The target is a pentatricopeptide repeat-containing protein from rosids. Its binding site is a mostly helical surface that mixes aromatic and charged side chains, and a 93-residue minibinder meets it mainly through binder helices 1 and 4.

Target sequence: MKESGSKPSTSTLNILINEYAKVDGAIESTKLLELMSQEENIQPNDRTYNHLVKAWCNRKNIKEARNVVYKMLASSGIYPNVVMYNTIARAYAEVAKTYKAEQMIFEMQTNKVAPNECACGIIVSGYSKEGNTTDALRFVYRMKELGL

Starting binder sequence: SEESEEDLIDDLIDRIVVKMQIPIAKFVKSEKKKGDTLDFSSEESAKKVLKKFLEKNKDFLKKHNFDYDFIYNNEEARKKLLIIIKFELRLLN

Here is the predicted structure of the unmutated complex.
Amino acid sequence: MKESGSKPSTSTLNILINEYAKVDGAIESTKLLELMSQEENIQPNDRTYNHLVKAWCNRKNIKEARNVVYKMLASSGIYPNVVMYNTIARAYAEVAKTYKAEQMIFEMQTNKVAPNECACGIIVSGYSKEGNTTDALRFVYRMKELGL
Amino acid sequence: SEESEEDLIDDLIDRIVVKMQIPIAKFVKSEKKKGDTLDFSSEESAKKVLKKFLEKNKDFLKKHNFDYDFIYNNEEARKKLLIIIKFELRLLN
Repeated sequence: MKESGSKPSTSTLNILINEYAKVDGAIESTKLLELMSQEENIQPNDRTYNHLVKAWCNRKNIKEARNVVYKMLASSGIYPNVVMYNTIARAYAEVAKTYKAEQMIFEMQTNKVAPNECACGIIVSGYSKEGNTTDALRFVYRMKELGL
Repeated sequence: SEESEEDLIDDLIDRIVVKMQIPIAKFVKSEKKKGDTLDFSSEESAKKVLKKFLEKNKDFLKKHNFDYDFIYNNEEARKKLLIIIKFELRLLN
């Protein structure tokens, strides 16, 4: 029978990470995750990674939020879902870098996660707010061609 | 708050890459229609595929003020564009 080692359960870990995110503790959350990943009895799940991604996005450090996704794909065996990609895409659109948000949507597709209508709305709205109707139309054309 | 040169280059690469998606889709469809096989088995063959794409799209590059030599010689730009080419090829199969 496996028990949480010297650390709280995955559910408790998610709560702690979320509480750190609320108080601008993305760095502490990342360190906690790294410590707990060294314990065979405590395995992060997609919810853990979603909270960490959100914490970094709340700090406006989207580059670090993307590093979390890279770590998931490279080593965790847990694959990002639509919610995680949309969280990062929305963060990019909010800082007027919708082209990077679009790159996240493309990464979603190459990792075999289908974008939903929310993902497409993030990109169209982001380009529109930036006054970039050319890129908004290009994206819509591409999504229509893909049946999305 | 202060953007590094690396961050500015990453931003440029991503702007180039997203604009190339439609030209890449057209390129891949044209190559498949001609019966040509795109070879990605080595780094050298993959670079030839990218070169073929860029040569066929010189007017597009010029229109958008995208630097051919920068795109071809930047490892990150090359990697991202080749991922898109491979993705578009999978869609046709």

All structures and effects here come from comparing computed models, and none is measured. Each mutant is made from the parent, the best design so far, and its substitutions are carried forward only if it improves on that parent. Substitutions are always in the binder, and target residues are labelled as such.

The first mutant combines K19->R in helix 1 with E88->Q in helix 4, where the original residues form salt bridges with target D135 and R142, respectively. The pair leaves the binder's predicted hold on the target far looser than the parent's, with no reliable bound arrangement. Glutamine lacks the charge that complements target R142, and arginine may fit differently from lysine, so either could be responsible.

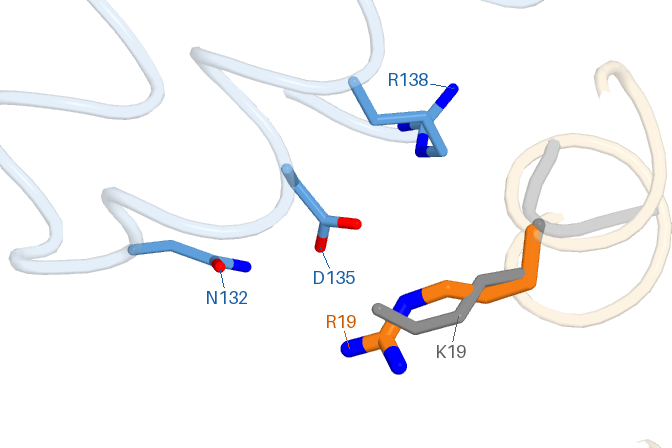
K19->R laid onto the parent's pose, with the old side chain gray, the new one orange, and target N132, D135 and R138 blue. Throughout, dashed lines are the polar contacts of just the one model drawn; the text counts only contacts that most of the models share.

D11->E and K29->R in helix 1 come with F87->L and R90->K in helix 4. Binder D11 pairs with target K97 and K100 and hydrogen-bonds to target Y99, while K29 pairs with target E145. Binder F87 rests against target F106, Q109 and T110, and R90 lies near the like-charged target K112. In this mutant, the modelled hold is far weaker, and the binder's placement is uncertain. Each substitution preserves charge, which suggests that side-chain length or shape matters.

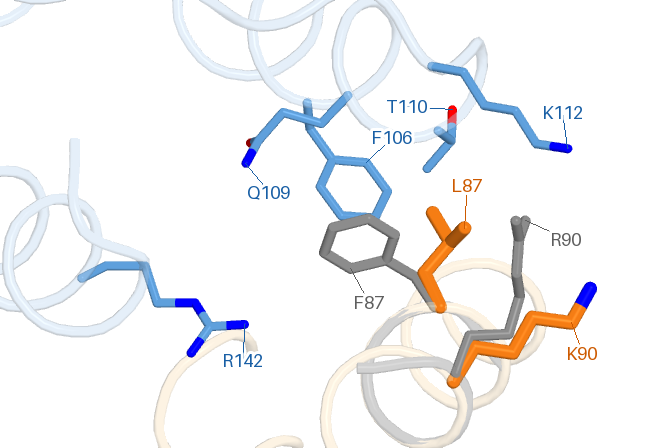
F87->L and R90->K laid onto the parent's pose, beside target F106, Q109, T110, K112 and R142.

E3->W replaces a loop residue paired with target K97, and F87->D replaces the ring lying against target F106, Q109 and T110. Engineered into the parent, they greatly loosen predicted binding, and no dependable complex emerges. Placing a short acid against an aromatic surface is plausibly costly, although the missing loop salt bridge may contribute.

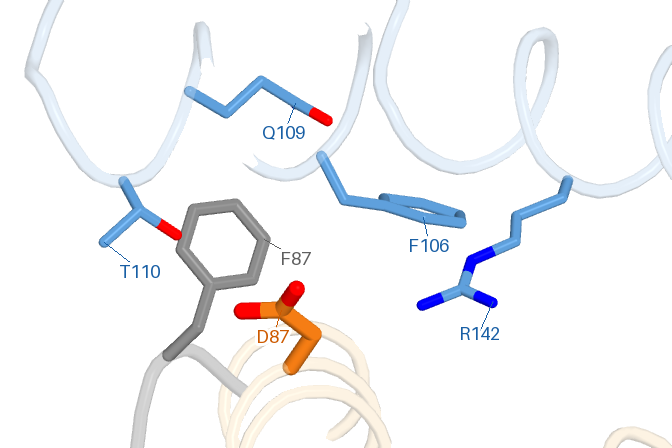
F87->D with target F106, Q109, T110 and R142.

Q21->S shortens a helix 1 residue that grazes target E102, F106 and R142, while I84->M alters a helix 4 contact with target F106. In the models, this mutant seems to bind more strongly, and it becomes the parent. Binder S21 brushes target R138 and R142, and M84 still meets target F106. Elsewhere, binder D14 gains contact with target Q103, and R90 is no longer close to target K112. A smaller side chain and a more flexible one may let the helices settle better.

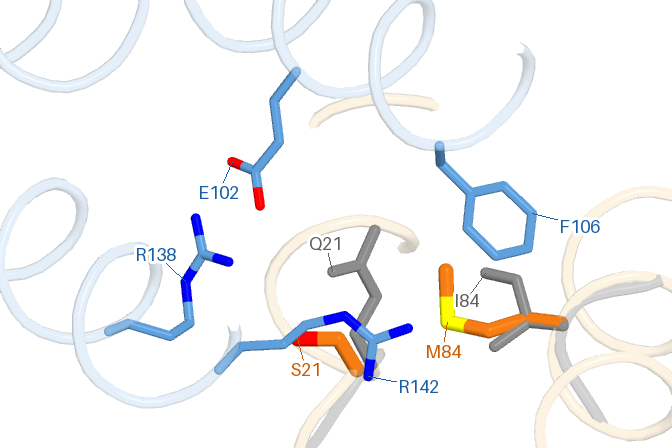
Q21->S and I84->M with target E102, F106, R138 and R142.

The next mutant carries E3->N, R15->E, K19->M and L91->I. Binder E3 and K19 pair with target K97 and D135, respectively, R15 in helix 1 lies against target Y99, and L91 in helix 4 touches target L146. The mutant is expected to lose much of its affinity, and it finds no clear position on the target. Removing salt bridges while reversing a neighboring charge may spoil the electrostatic match.

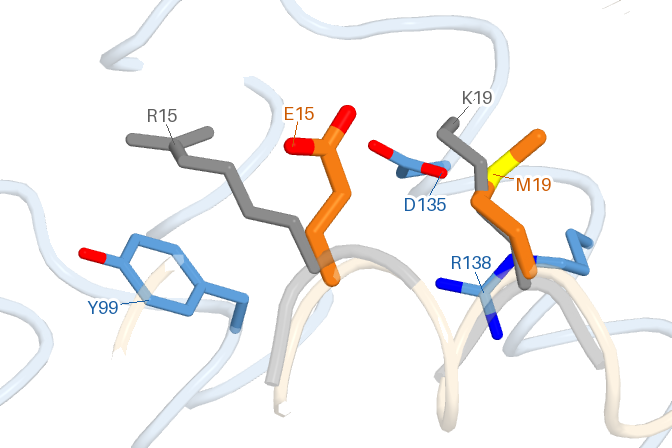
R15->E and K19->M laid onto the parent's pose, beside target Y99, D135 and R138.

A25->L enlarges a helix 1 residue that scarcely reaches target E145, and I83->K replaces a helix 4 residue resting on target F106. Together they leave the computed hold tighter, and both are carried forward. Binder L25 now lies against target E145 and L146, and K83 against target T110. Binder V17 and V18 gain contact with target F106, as does I22 with target R142, although V18 leaves target Q103 and F87 leaves target F106. Leucine probably fills space that alanine leaves empty, but its share of the gain is not isolated.

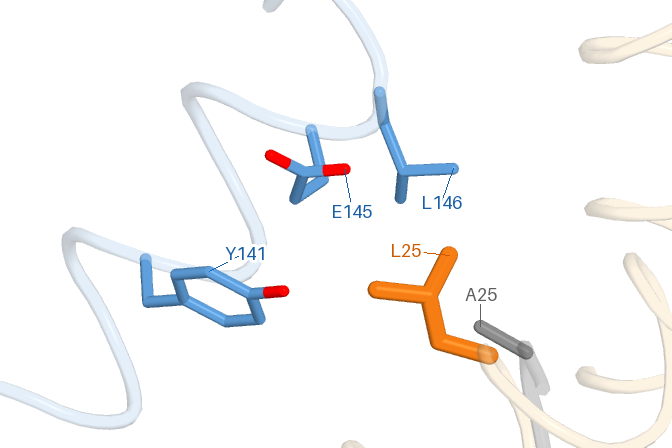
A25->L with target Y141, E145 and L146.

R15->K, K19->M, S21->A and K80->L are tested together. Binder R15 touches target Y99, K19 pairs with target D135, and S21 hydrogen-bonds to target R138 in this parent. Binder K80, in helix 4, meets target Q103 near the like-charged target R66. In this mutant, the predicted hold is much weaker, and no trustworthy pose results. Losing the polar groups at binder positions 19 and 21 may outweigh any relief of repulsion.

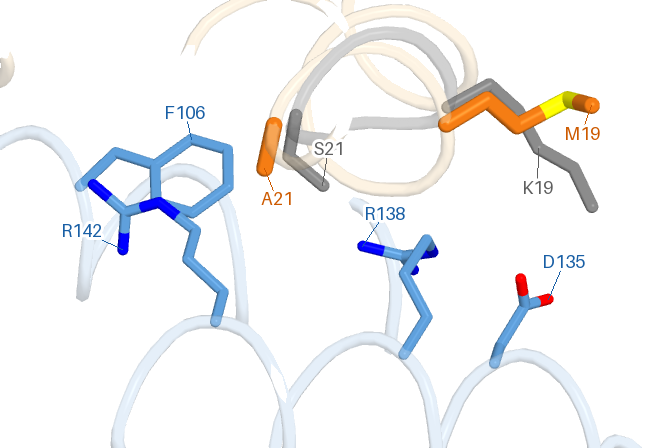
S21->A and K19->M laid onto the parent's pose, beside target F106, D135, R138 and R142.

R15->P, L25->K, K83->N and F87->Y span both contacting helices. Binder R15 touches target Y99, L25 meets target E145 and L146, and K83 and F87 share target T110, with F87 also reaching target Q109. Built into the parent, the set sharply loosens modelled binding and leaves the interface undefined. Proline probably disturbs helix 1, and the other substitutions alter polarity or reach where side chains pack.

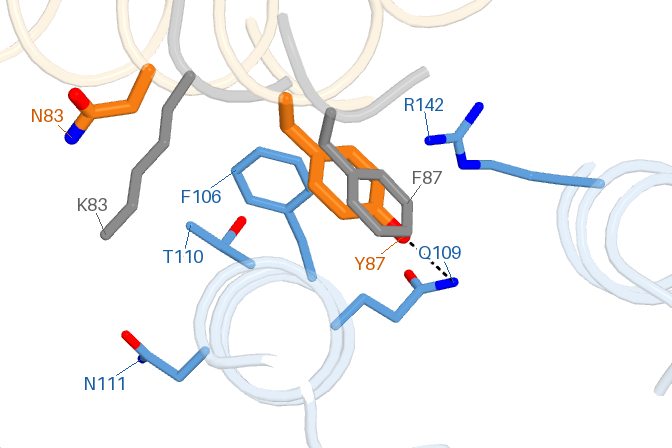
F87->Y and K83->N with target F106, Q109, T110, N111 and R142.

K83->E and L92->R change helix 4 residues that contact target T110 and L146, respectively. The predictions suggest that this mutant binds far less strongly than the parent. Binder E83 only skims target F106, and R92 hardly reaches target E145. Binder F87 regains target F106, but V17 and V18 lose it, and K80 loses target Q103. Glutamate may lack the reach of lysine, and arginine is likely a poor partner for a nonpolar leucine.

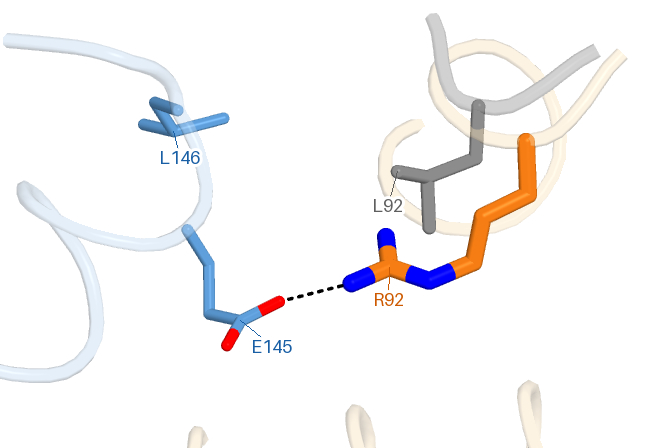
L92->R with target E145 and L146.

R15->Y and K83->H put rings in place of long basic side chains lying against target Y99 and T110, respectively. The mutant is predicted to lose a great deal of affinity, and its contacts cannot be assigned with confidence. Rigid rings may follow these surfaces less well than flexible chains, and the reduced positive charge could also matter.

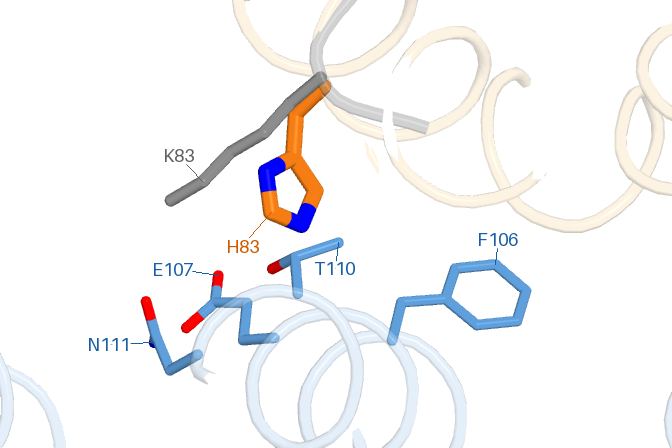
K83->H laid onto the parent's pose, beside target F106, E107, T110 and N111.

K29->I and L92->F act on the binder's salt bridge with target E145 and its nonpolar contact with target L146. They leave the computed hold far looser, without a well-defined complex. Isoleucine cannot form the salt bridge, and phenylalanine may be too bulky for the space that leucine occupies.

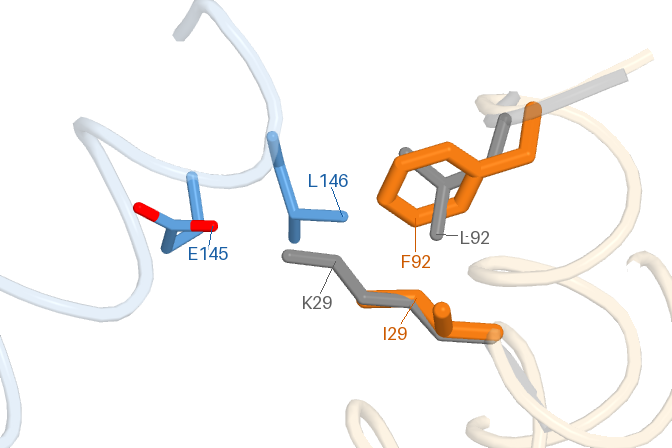
L92->F and K29->I laid onto the parent's pose, beside target E145 and L146.

D7->A and K19->I in helix 1 accompany K83->Q and F87->R in helix 4. Binder D7 and K19 pair with target K63 and D135, respectively, K83 touches target T110, and F87 touches target Q109 and T110. In this mutant, the modelled hold is far weaker. Binder A7 and Q83 make no lasting contact, I19 merely grazes target R138, and neighboring contacts rearrange. Binder R87 lies against target F106, Q109 and T110 and hydrogen-bonds to the last, but sits near the positive target R142. That repulsion and the missing salt bridges probably outweigh the new contacts.

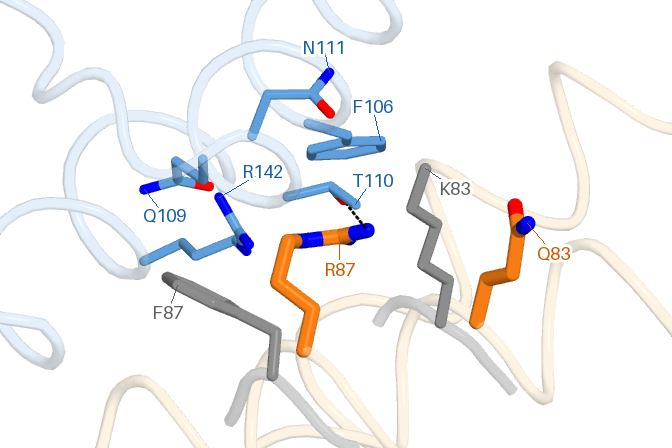
F87->R and K83->Q with target F106, Q109, T110, N111 and R142.

R15->K, V18->M and K29->R in helix 1 are joined by S45->A in helix 2. Binder R15 touches target Y99, V18 meets target E102 and F106 with a backbone hydrogen bond to target R138, K29 pairs with target E145, and S45 has no stable contact. Introduced into the parent, the set tightens predicted binding and is carried forward. Binder M18 keeps the backbone bond and lies against target Y99, E102 and Q103. Binder K15 retains target Y99, R29 adds packing to its salt bridge, and A45 stays off the interface. Binder D11, D14 and K19 gain packing against target K97, K100 and Y99, respectively, while V17 loses target F106. The longer methionine may help seat helix 1. R15->K and K29->R also occur in earlier discarded mutants, so those losses probably depend on the accompanying changes or on the parent.

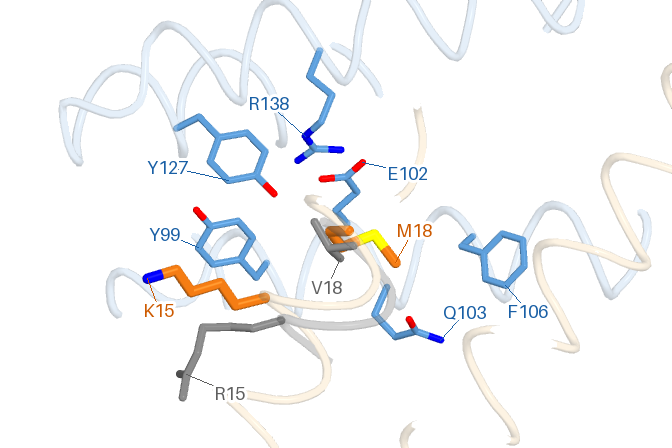
V18->M and R15->K with target Y99, E102, Q103, F106, Y127 and R138.

M18->V shortens the residue against target Y99, E102 and Q103. It comes with S30->E in helix 1, N65->D in a loop and I85->L in helix 4, all at positions without persistent target contact. By computation, this mutant appears to bind less strongly than the parent. Binder V18 keeps its other contacts but misses target Q103, and L92 loses target L146. This supports a space-filling role for methionine, though the other substitutions could act indirectly.

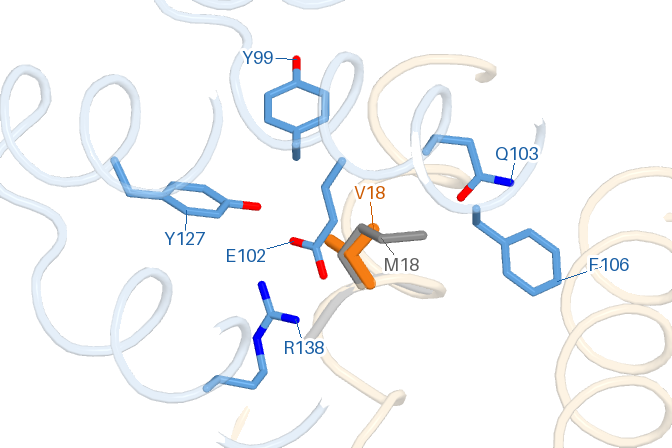
M18->V with target Y99, E102, Q103, F106, Y127 and R138.

K26->A in helix 1 and R90->E in helix 4 replace basic residues that have no consistent target partner in this parent. The mutant is expected to keep about the parent's affinity and is not carried forward. Neither new residue engages the target, which probably explains why the charge changes are tolerated.

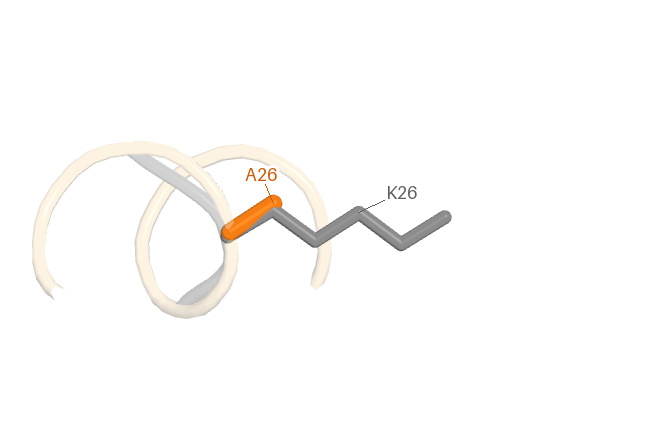
K26->A, with no target residue close enough to be drawn.

D11->L and K15->E alter helix 1, where binder D11 forms salt bridges with target K97 and K100 and binder K15 rests on target Y99. They leave the predicted hold much looser, with no credible bound position. Leucine cannot complement the target lysines, and an acid may be unwelcome at binder position 15.

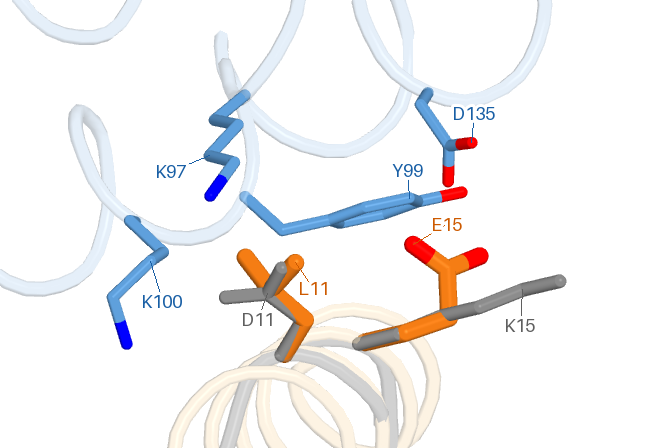
D11->L and K15->E laid onto the parent's pose, beside target K97, Y99, K100 and D135.

The best design overall carries R15->K, V18->M, Q21->S, A25->L, K29->R, S45->A, I83->K and I84->M. It is predicted to bind far better than the starting design, through a confidently modelled interface.

Final binder sequence: SEESEEDLIDDLIDKIVMKMSIPILKFVRSEKKKGDTLDFSSEEAAKKVLKKFLEKNKDFLKKHNFDYDFIYNNEEARKKLLKMIKFELRLLN

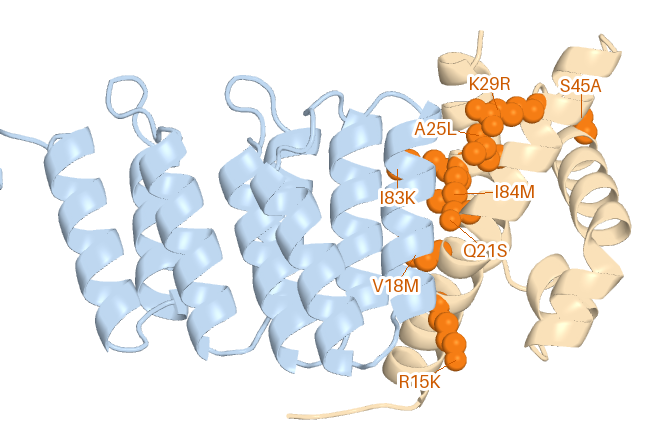
The whole final complex, with the target pale blue, the binder pale orange, and side chains that differ from the start as orange spheres.

Because every mutant carries several substitutions, preferences at single positions remain inferences. Along binder helix 1, the predictions favor matched charges: acids at 7, 11 and 14 facing target K63, K97 and K100, lysine at 19 facing target D135, and a basic residue at 29 facing target E145. Between these, they favor a flexible basic chain at 15 on target Y99, methionine at 18, a small hydrogen-bonding serine at 21, and aliphatic packing from I22 and L25.

On binder helix 4, the predictions favor K83, M84 and F87 around target F106 and T110, K80 against target Q103, an acid at 88 for target R142, and leucines at 91 and 92 against target L146. They disfavor designs that remove the helical salt bridges, replace binder K19 or F87, put an acid, proline or aromatic ring at 15, exchange K83 for a shorter polar residue, or enlarge L92.